The target is the DUF4248 domain-containing protein from Porphyromonas.

Target sequence: MLSTSDLRLLEEIKSWEPLKGDLSGIVPVKQVALQYYPDYHPQSASRALRMSIKSYPLLSHALSLVGWTSPKRNFTPRQTAVLAHYLGTP

Starting nanobody, numbered sequentially along its chain: EVQLLESGGGLVQPGGSLRLSCAASGFTFSKYEMSWVRQAPGKGPEWVSGIDYNGPTTLYAASVKGRFTISRDNSKNTLYLQMNSLRAEDTAVYYCAREARNIRDRGENPRGQGTLVTVSS

The two are predicted to dock like this:
Amino acid sequence: MLSTSDLRLLEEIKSWEPLKGDLSGIVPVKQVALQYYPDYHPQSASRALRMSIKSYPLLSHALSLVGWTSPKRNFTPRQTAVLAHYLGTP
Amino acid sequence: EVQLLESGGGLVQPGGSLRLSCAASGFTFSKYEMSWVRQAPGKGPEWVSGIDYNGPTTLYAASVKGRFTISRDNSKNTLYLQMNSLRAEDTAVYYCAREARNIRDRGENPRGQGTLVTVSS
């Protein structure tokens, strides 16, 4: 069940810019993670990004509203827009 | 330089209320998500609540939901925590924290010296 706050957040997310270039469209978590952690091995980068999401309640909550949870292996453009809002662009 | 100054703590009986304030300076307050974190004696830090900078989006730890209300006034560079129905387990030092806007800066989130809340009969 979505709160009034959740509905407002979903509306705000529509205006947020997704990641661009090589990260546009539907992209693997590992590919996004390597851009955020360019010095990491791919598995380590993915783990680090997933932990960053888990440790940031506002980000985790917003991602869940737009359909991303920890087991998923890809991000949609709406999901990368949420990442960019809370974590900045890589 | 970033400065965060918490105030409003004190001694209160169970069931009572307090309103914490956090005065922010040295950065553009209206561009940052903000949070409250508390640390009880001998325990690790616990995230309490967070608020987005550009809307009424608020989020609460389960232990405080329904009792605490986070708010902000961007014109006064001030973050607030209204704490109602206080319990002994709410006793802690409460810190105001600025959330990083870049993943590389996370783990270095500035926070103040804290304000002590003691809930005791």
């Amino acid at each position: 069940m979505l709160s009034t706050s959740d509905l407002r957040l979903l509306e705000e997310i529509k205006s947020w810019e997704p990641l661009k270039g090589d990260l546009s469209g539907i992209v693997p978590v590992k590919q996004v993670a390597l851009q955020y952690y360019p010095d990491y091995h791919p598995q380590s980068a993915s783990r680090a990004l997933r932990m960053s999401i888990k440790s940031y309640p506002l980000l985790s909550h917003a991602l869940s509203l737009v359909g991303w949870t920890s087991p998923k292996r890809n991000f949609t453009p709406r999901q990368t827009a949420v990442l960019a809002h809370y974590l900045g662009t890589p | 330089e970033v400065q965060l100054l918490e105030s409003g703590g004190g001694l209160v009986q169970p069931g009572g209320s307090l309103r914490l304030s956090c005065a922010a300076s040295g950065f553009t307050f209206s561009k940052y998500e903000m949070s409250w974190v508390r640390q009880a004696p001998g325990k690790g830090p616990e995230w309490v609540s967070g608020i987005d900078y550009n809307g009424p989006t608020t989020l609460y730890a389960a232990s405080v939901k329904g009792r605490f209300t986070i708010s902000r006034d961007n014109s006064k560079n001030t973050l607030y925590l209204q704490m109602n129905s206080l319990r002994a387990e709410d006793t802690a030092v409460y810190y105001c924290a600025r959330e990083a806007r870049n993943i590389r800066d996370r783990g270095e989130n500035p926070r103040g010296q804290g304000t002590l809340v003691t809930v005791s009969s």

All structures and binding effects described here are computed predictions, not measurements.

## Mutant 1

L59Y with R106A is expected to reduce affinity greatly. In the starting binder, Leu59 rests against target Pro57, Leu58 and His61, and Arg106 against target Tyr56. The mutant cannot be placed reliably on the target, and the two effects cannot be separated. The start remains the running best.

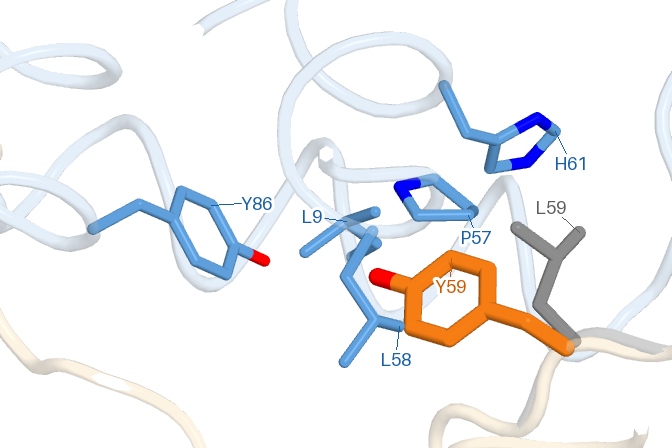
L59Y overlaid on the earlier pose, with the old side chain gray, the new one orange, and target residues including Pro57, Leu58 and His61 blue. Throughout, dashed lines are the polar contacts of just the one model drawn; the description keeps to bonds found in a majority of the models.

## Mutant 2

Pairing R101S with R106K is expected to reduce affinity. Binder Arg101 originally shares a backbone hydrogen bond with target Gly88. Serine could in principle keep that bond, and lysine keeps the charge at 106, but the modelled pose is too uncertain to show what changes.

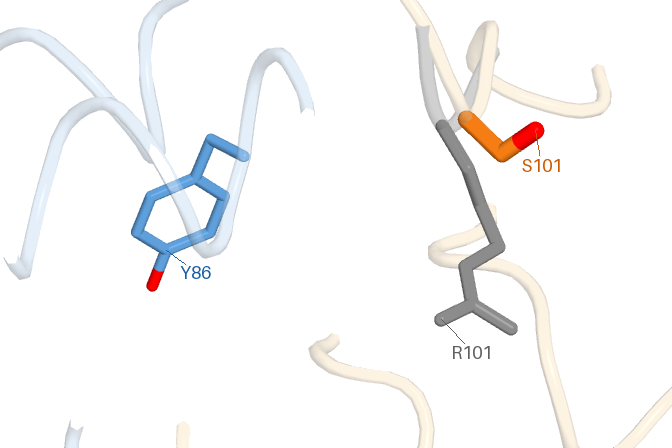
R101S near target Tyr86.

## Mutant 3

E33D is expected to enhance affinity greatly and gives a new running best. In CDR1, Glu33 contacts target Leu58 and Tyr86 and hydrogen-bonds to His85. Asp33 keeps Leu58 but bonds to target Tyr56 instead, while binder Tyr53 loses its contact with His85. The charge is unchanged, so the shorter reach probably suits this site better.

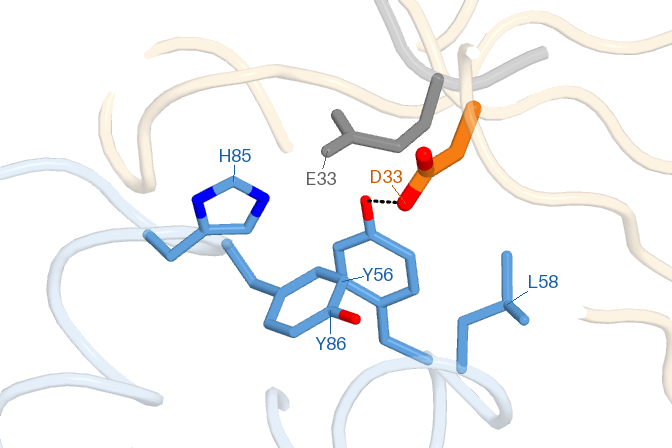
E33D among target Tyr56, Leu58, His85 and Tyr86.

## Mutant 4

Adding E99D and I103L is expected to reduce affinity. Both CDR3 positions keep their target partners: Tyr56 for Asp99, and Tyr36, Tyr37 and Leu87 for Leu103. Elsewhere, hydrogen bonds form to target Tyr56 and His85, and binder Pro56 leaves target Arg8. These contacts do not readily explain the decline.

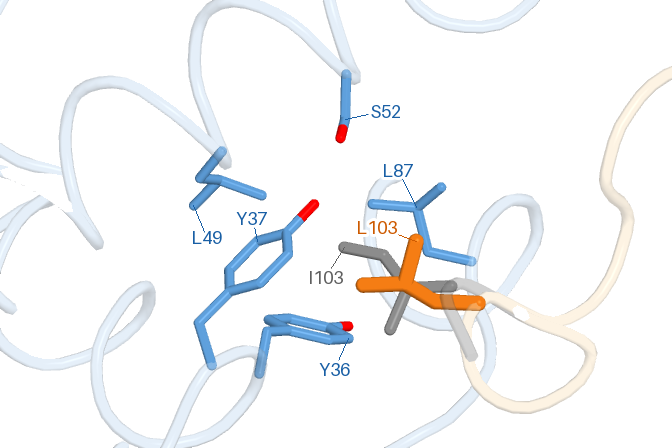
I103L beside target Tyr36, Tyr37 and Leu87.

## Mutant 5

Together, L59Y and A100P are expected to reduce affinity sharply. The binder's Leu59 lies against target Pro57, Leu58 and His61, whereas its Ala100 only grazes target Tyr56 and Tyr86. Tyrosine might crowd the first site and proline might distort CDR3, but no dependable pose emerges to support either idea.

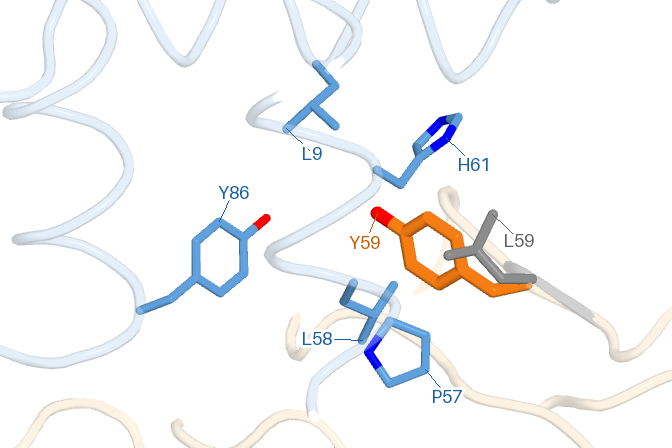
L59Y overlaid on the earlier pose near target Pro57, Leu58 and His61.

## Mutant 6

D52S is expected to enhance affinity greatly, and it joins E33D in the running best. Both the old and new side chains only brush target Leu58. The gains lie nearby in CDR2: Asn54 hydrogen-bonds to target Glu12, and Thr57 settles against Leu58. A small, neutral residue may let this loop sit better.

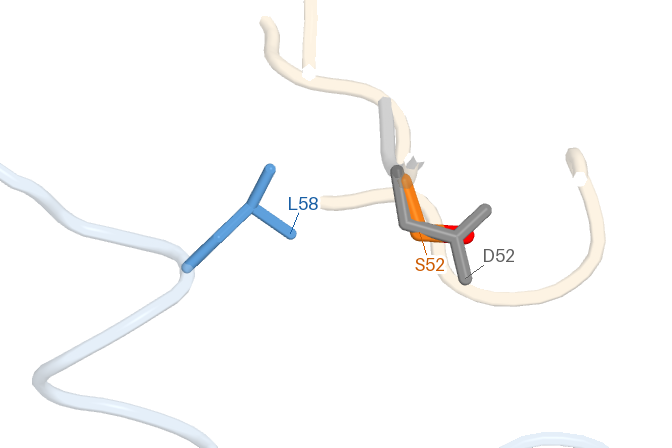
D52S near target Leu58.

## Mutant 7

With R106F, affinity is expected to be reduced. Binder Arg106 lies against target Tyr56 and hydrogen-bonds to the backbone of Ser55. Phenylalanine touches target Ser52 and Ser55, but its ring cannot donate that bond. Binder Ala100 gains a backbone bond to Tyr56, yet packing is lost between binder Asp33 and Tyr56 and between binder Thr57 and target Leu58.

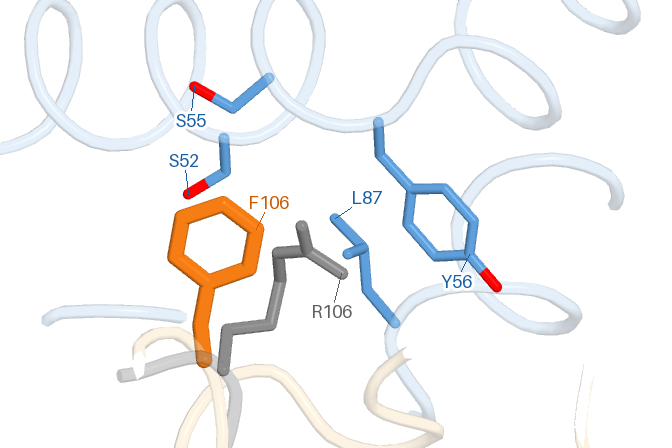
R106F beside target Ser52, Ser55 and Tyr56.

## Mutant 8

I51M is expected to reduce affinity. Either side chain makes only glancing contact with target Leu58, so the contacts leave this result unexplained.

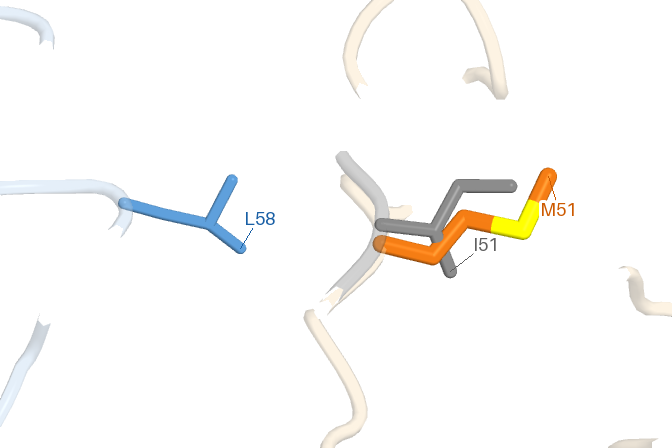
I51M near target Leu58.

## Mutant 9

The combination of R101Y and R104I is expected to reduce affinity substantially. Binder position 101 loses its backbone bond to target Gly88, and position 104 loses its faint contact with target Thr89 and Pro90. CDR3 also gives up two positive charges. Either mutation could be responsible.

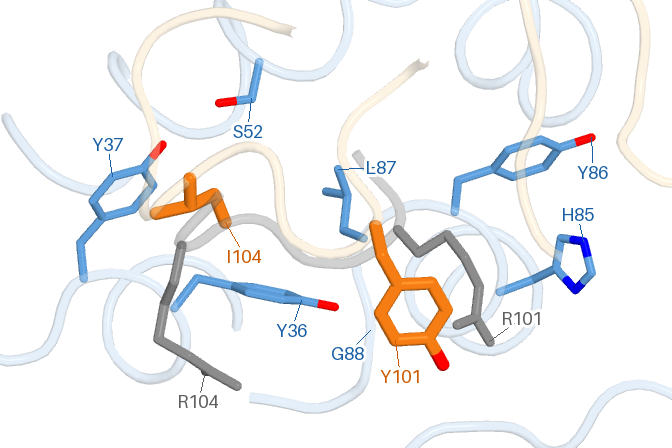
R101Y and R104I with target residues including His85, Tyr86, Leu87 and Gly88.

## Mutant 10

S52F is expected to reduce affinity greatly. Unlike serine, the ring reaches target Leu9, Trp16 and Tyr86, and hydrogen bonds appear elsewhere. However, binder Asp33 and Thr57 stop packing against target Tyr56 and Leu58, respectively. The added bulk may shift the binder, costing more than the new contacts return.

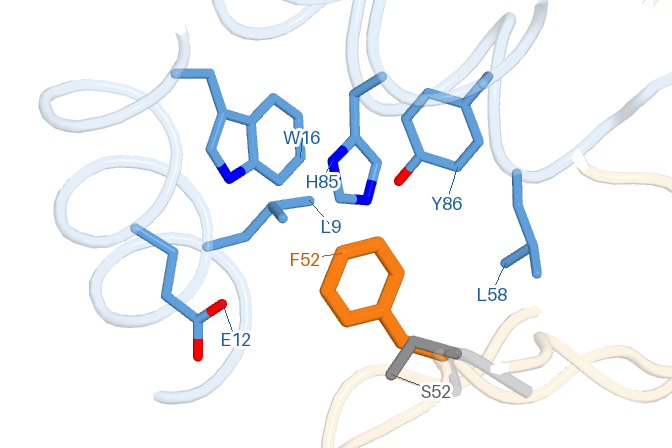
S52F among target Leu9, Trp16, Leu58 and Tyr86.

## Mutant 11

For L59E with I103M, a large reduction in affinity is expected. Both positions keep their partners, while Glu59 adds a hydrogen bond to target His61 and Met103 reaches target Ser52. Binder Asp33 and Thr57 again lose their packing. Burying a charge beside target Pro57 and Leu58 may be costly, though methionine's flexibility could also contribute.

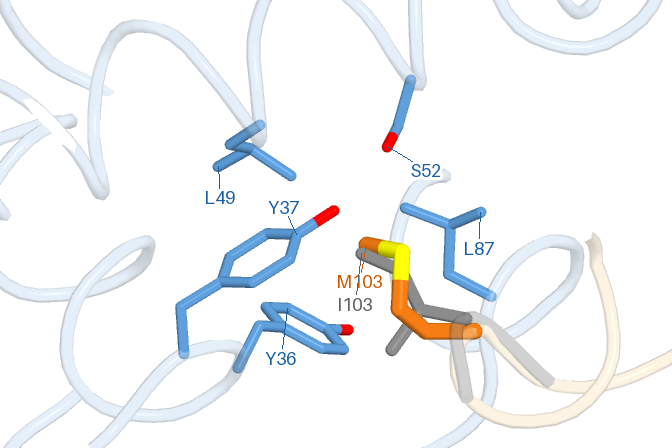
I103M beside target Tyr36, Tyr37, Ser52 and Leu87.

## Mutant 12

N102Y is expected to leave affinity essentially unchanged and is not carried forward. Binder Asn102 skims target Tyr86, Leu87 and Gly88, whereas tyrosine rests on Gly88. Further contacts appear with target Ser5 and Ser52, a reminder that extra contacts need not improve a prediction.

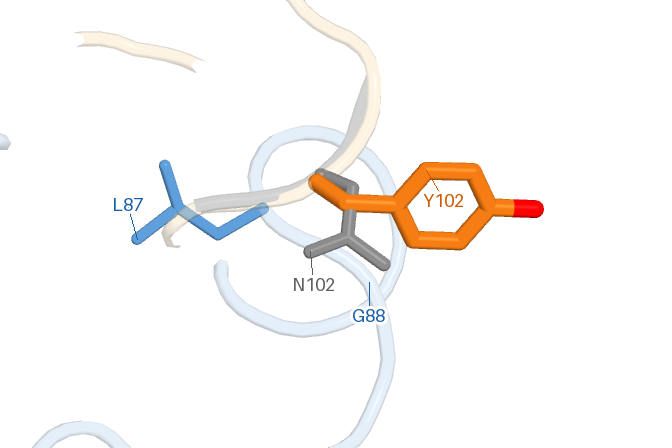
N102Y near target Leu87 and Gly88.

## Mutant 13

On its own, R101F is expected to reduce affinity. The backbone bond to target Gly88 survives, but binder Thr57 parts from target Leu58. Arginine's charge or polarity may therefore matter even though its main contact uses the backbone.

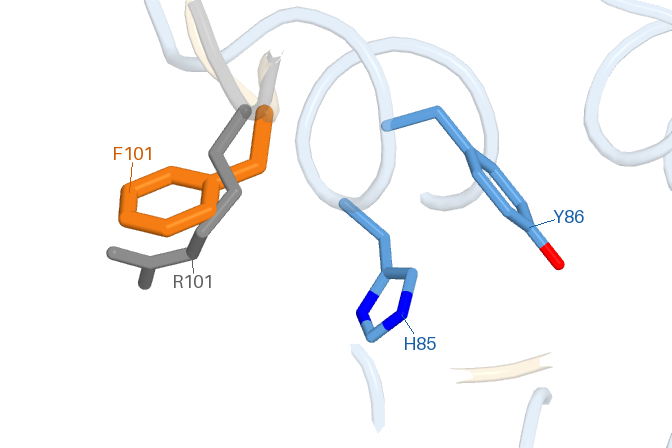
R101F near target His85 and Tyr86.

## Mutant 14

L59Y alone is expected to reduce affinity greatly. Tyrosine keeps target Pro57 and His61 but loses Leu58, and the packing of binder Asp33 and Thr57 goes too. The ring seems too large for this patch. That could help explain mutants 1 and 5, without clearing their other mutations.

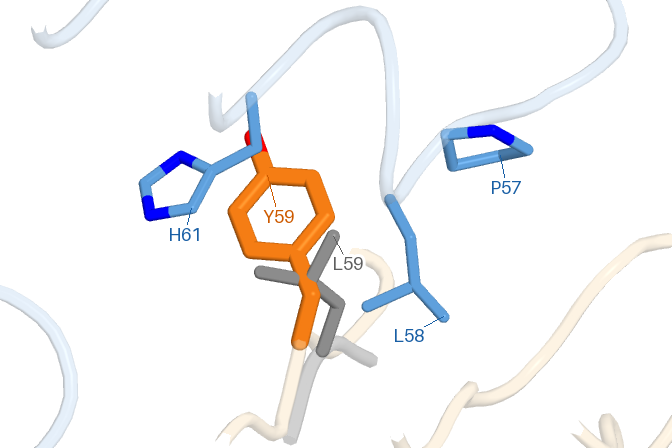
L59Y beside target Pro57, Leu58 and His61.

## Mutant 15

Y53K plus R101E is expected to reduce affinity steeply. In the running best, Tyr53 again lies against target His85, which lysine hardly reaches. Binder Glu101 lacks the backbone bond to target Gly88 and reverses the charge at that position. The share due to each mutation is unknown.

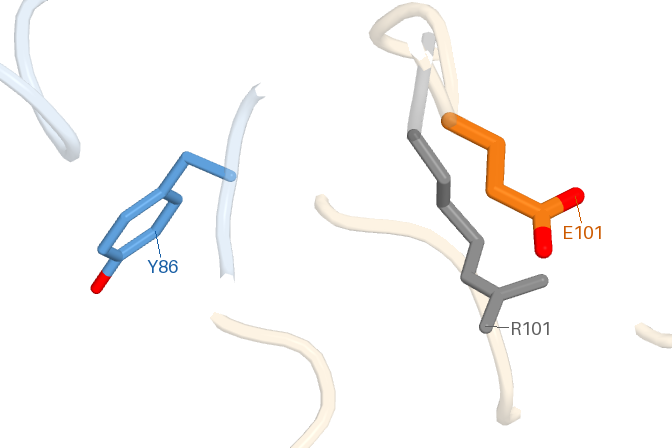
R101E near target Tyr86.

## Mutant 16

R106T is expected to reduce affinity greatly. Threonine keeps neither arginine's bond to the target's Ser55 backbone nor its contact with Tyr56, probably because it is too short. A new contact between binder Arg104 and target Pro90 apparently does not compensate.

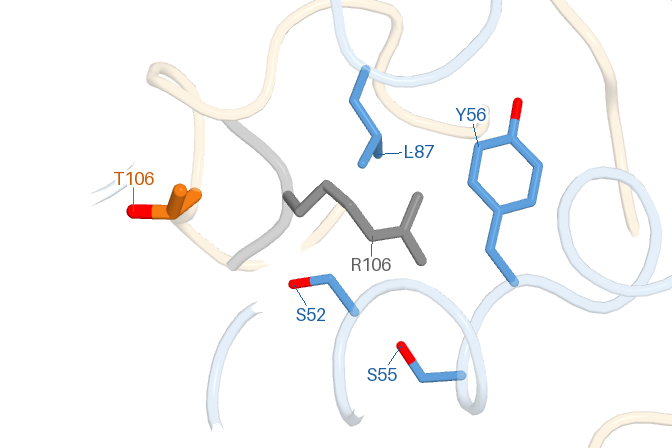
R106T with target Ser52, Ser55 and Tyr56.

## Mutant 17

P56H with L59I is expected to enhance affinity, and both are kept. Like proline, binder His56 touches target Arg8, but it also hydrogen-bonds to target Glu12 and, through its backbone, to Ser5. Binder Ile59 preserves leucine's contacts with target Pro57, Leu58 and His61. The new bonds are a plausible cause, although neither mutation is tested alone.

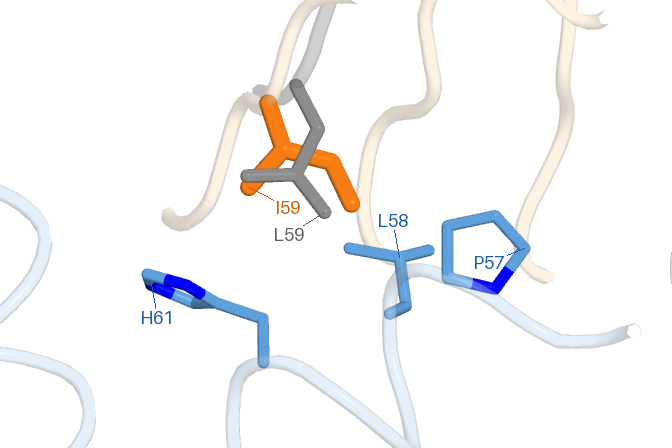
L59I beside target Pro57, Leu58 and His61.

## What the target wants

The best design carries E33D, D52S, P56H and L59I. Together they are expected to enhance affinity greatly over the start, and the interface is modelled with confidence.

Final sequence: EVQLLESGGGLVQPGGSLRLSCAASGFTFSKYDMSWVRQAPGKGPEWVSGISYNGHTTIYAASVKGRFTISRDNSKNTLYLQMNSLRAEDTAVYYCAREARNIRDRGENPRGQGTLVTVSS

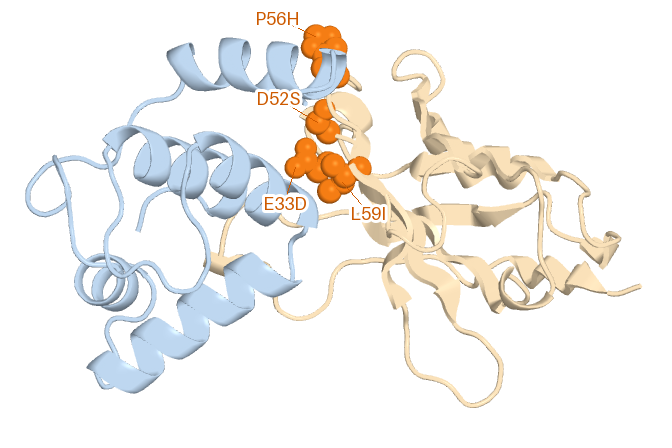
The final complex, with the target pale blue, the binder pale orange and the side chains that differ from the start as orange spheres.

The predictions favor a binder seated around target Tyr56, Pro57 and Leu58. On the binder, this calls for a short acid at 33 to hydrogen-bond to Tyr56, a branched aliphatic residue at 59, and arginine at 106 to reach Tyr56. Binder Trp47, Thr57 and Glu99 complete the patch.

On either side, the predictions favor keeping Ile103 against target Tyr36, Tyr37 and Leu87, with its backbone bond to Leu87, and giving CDR2 a small, neutral serine at 52. Asn54 and His56 in that loop supply hydrogen bonds to target Glu12. Binder Ile51 and Arg101 are best retained, although their contacts do not show why.

The changes to avoid are aromatic rings at binder positions 52, 59, 101 and 106, and a short side chain at 106. Acids at 59 and 101 are also suspect, though they appear only in double mutants. New contacts tend not to improve predicted affinity when they come at the expense of packing around target Tyr56 and Leu58.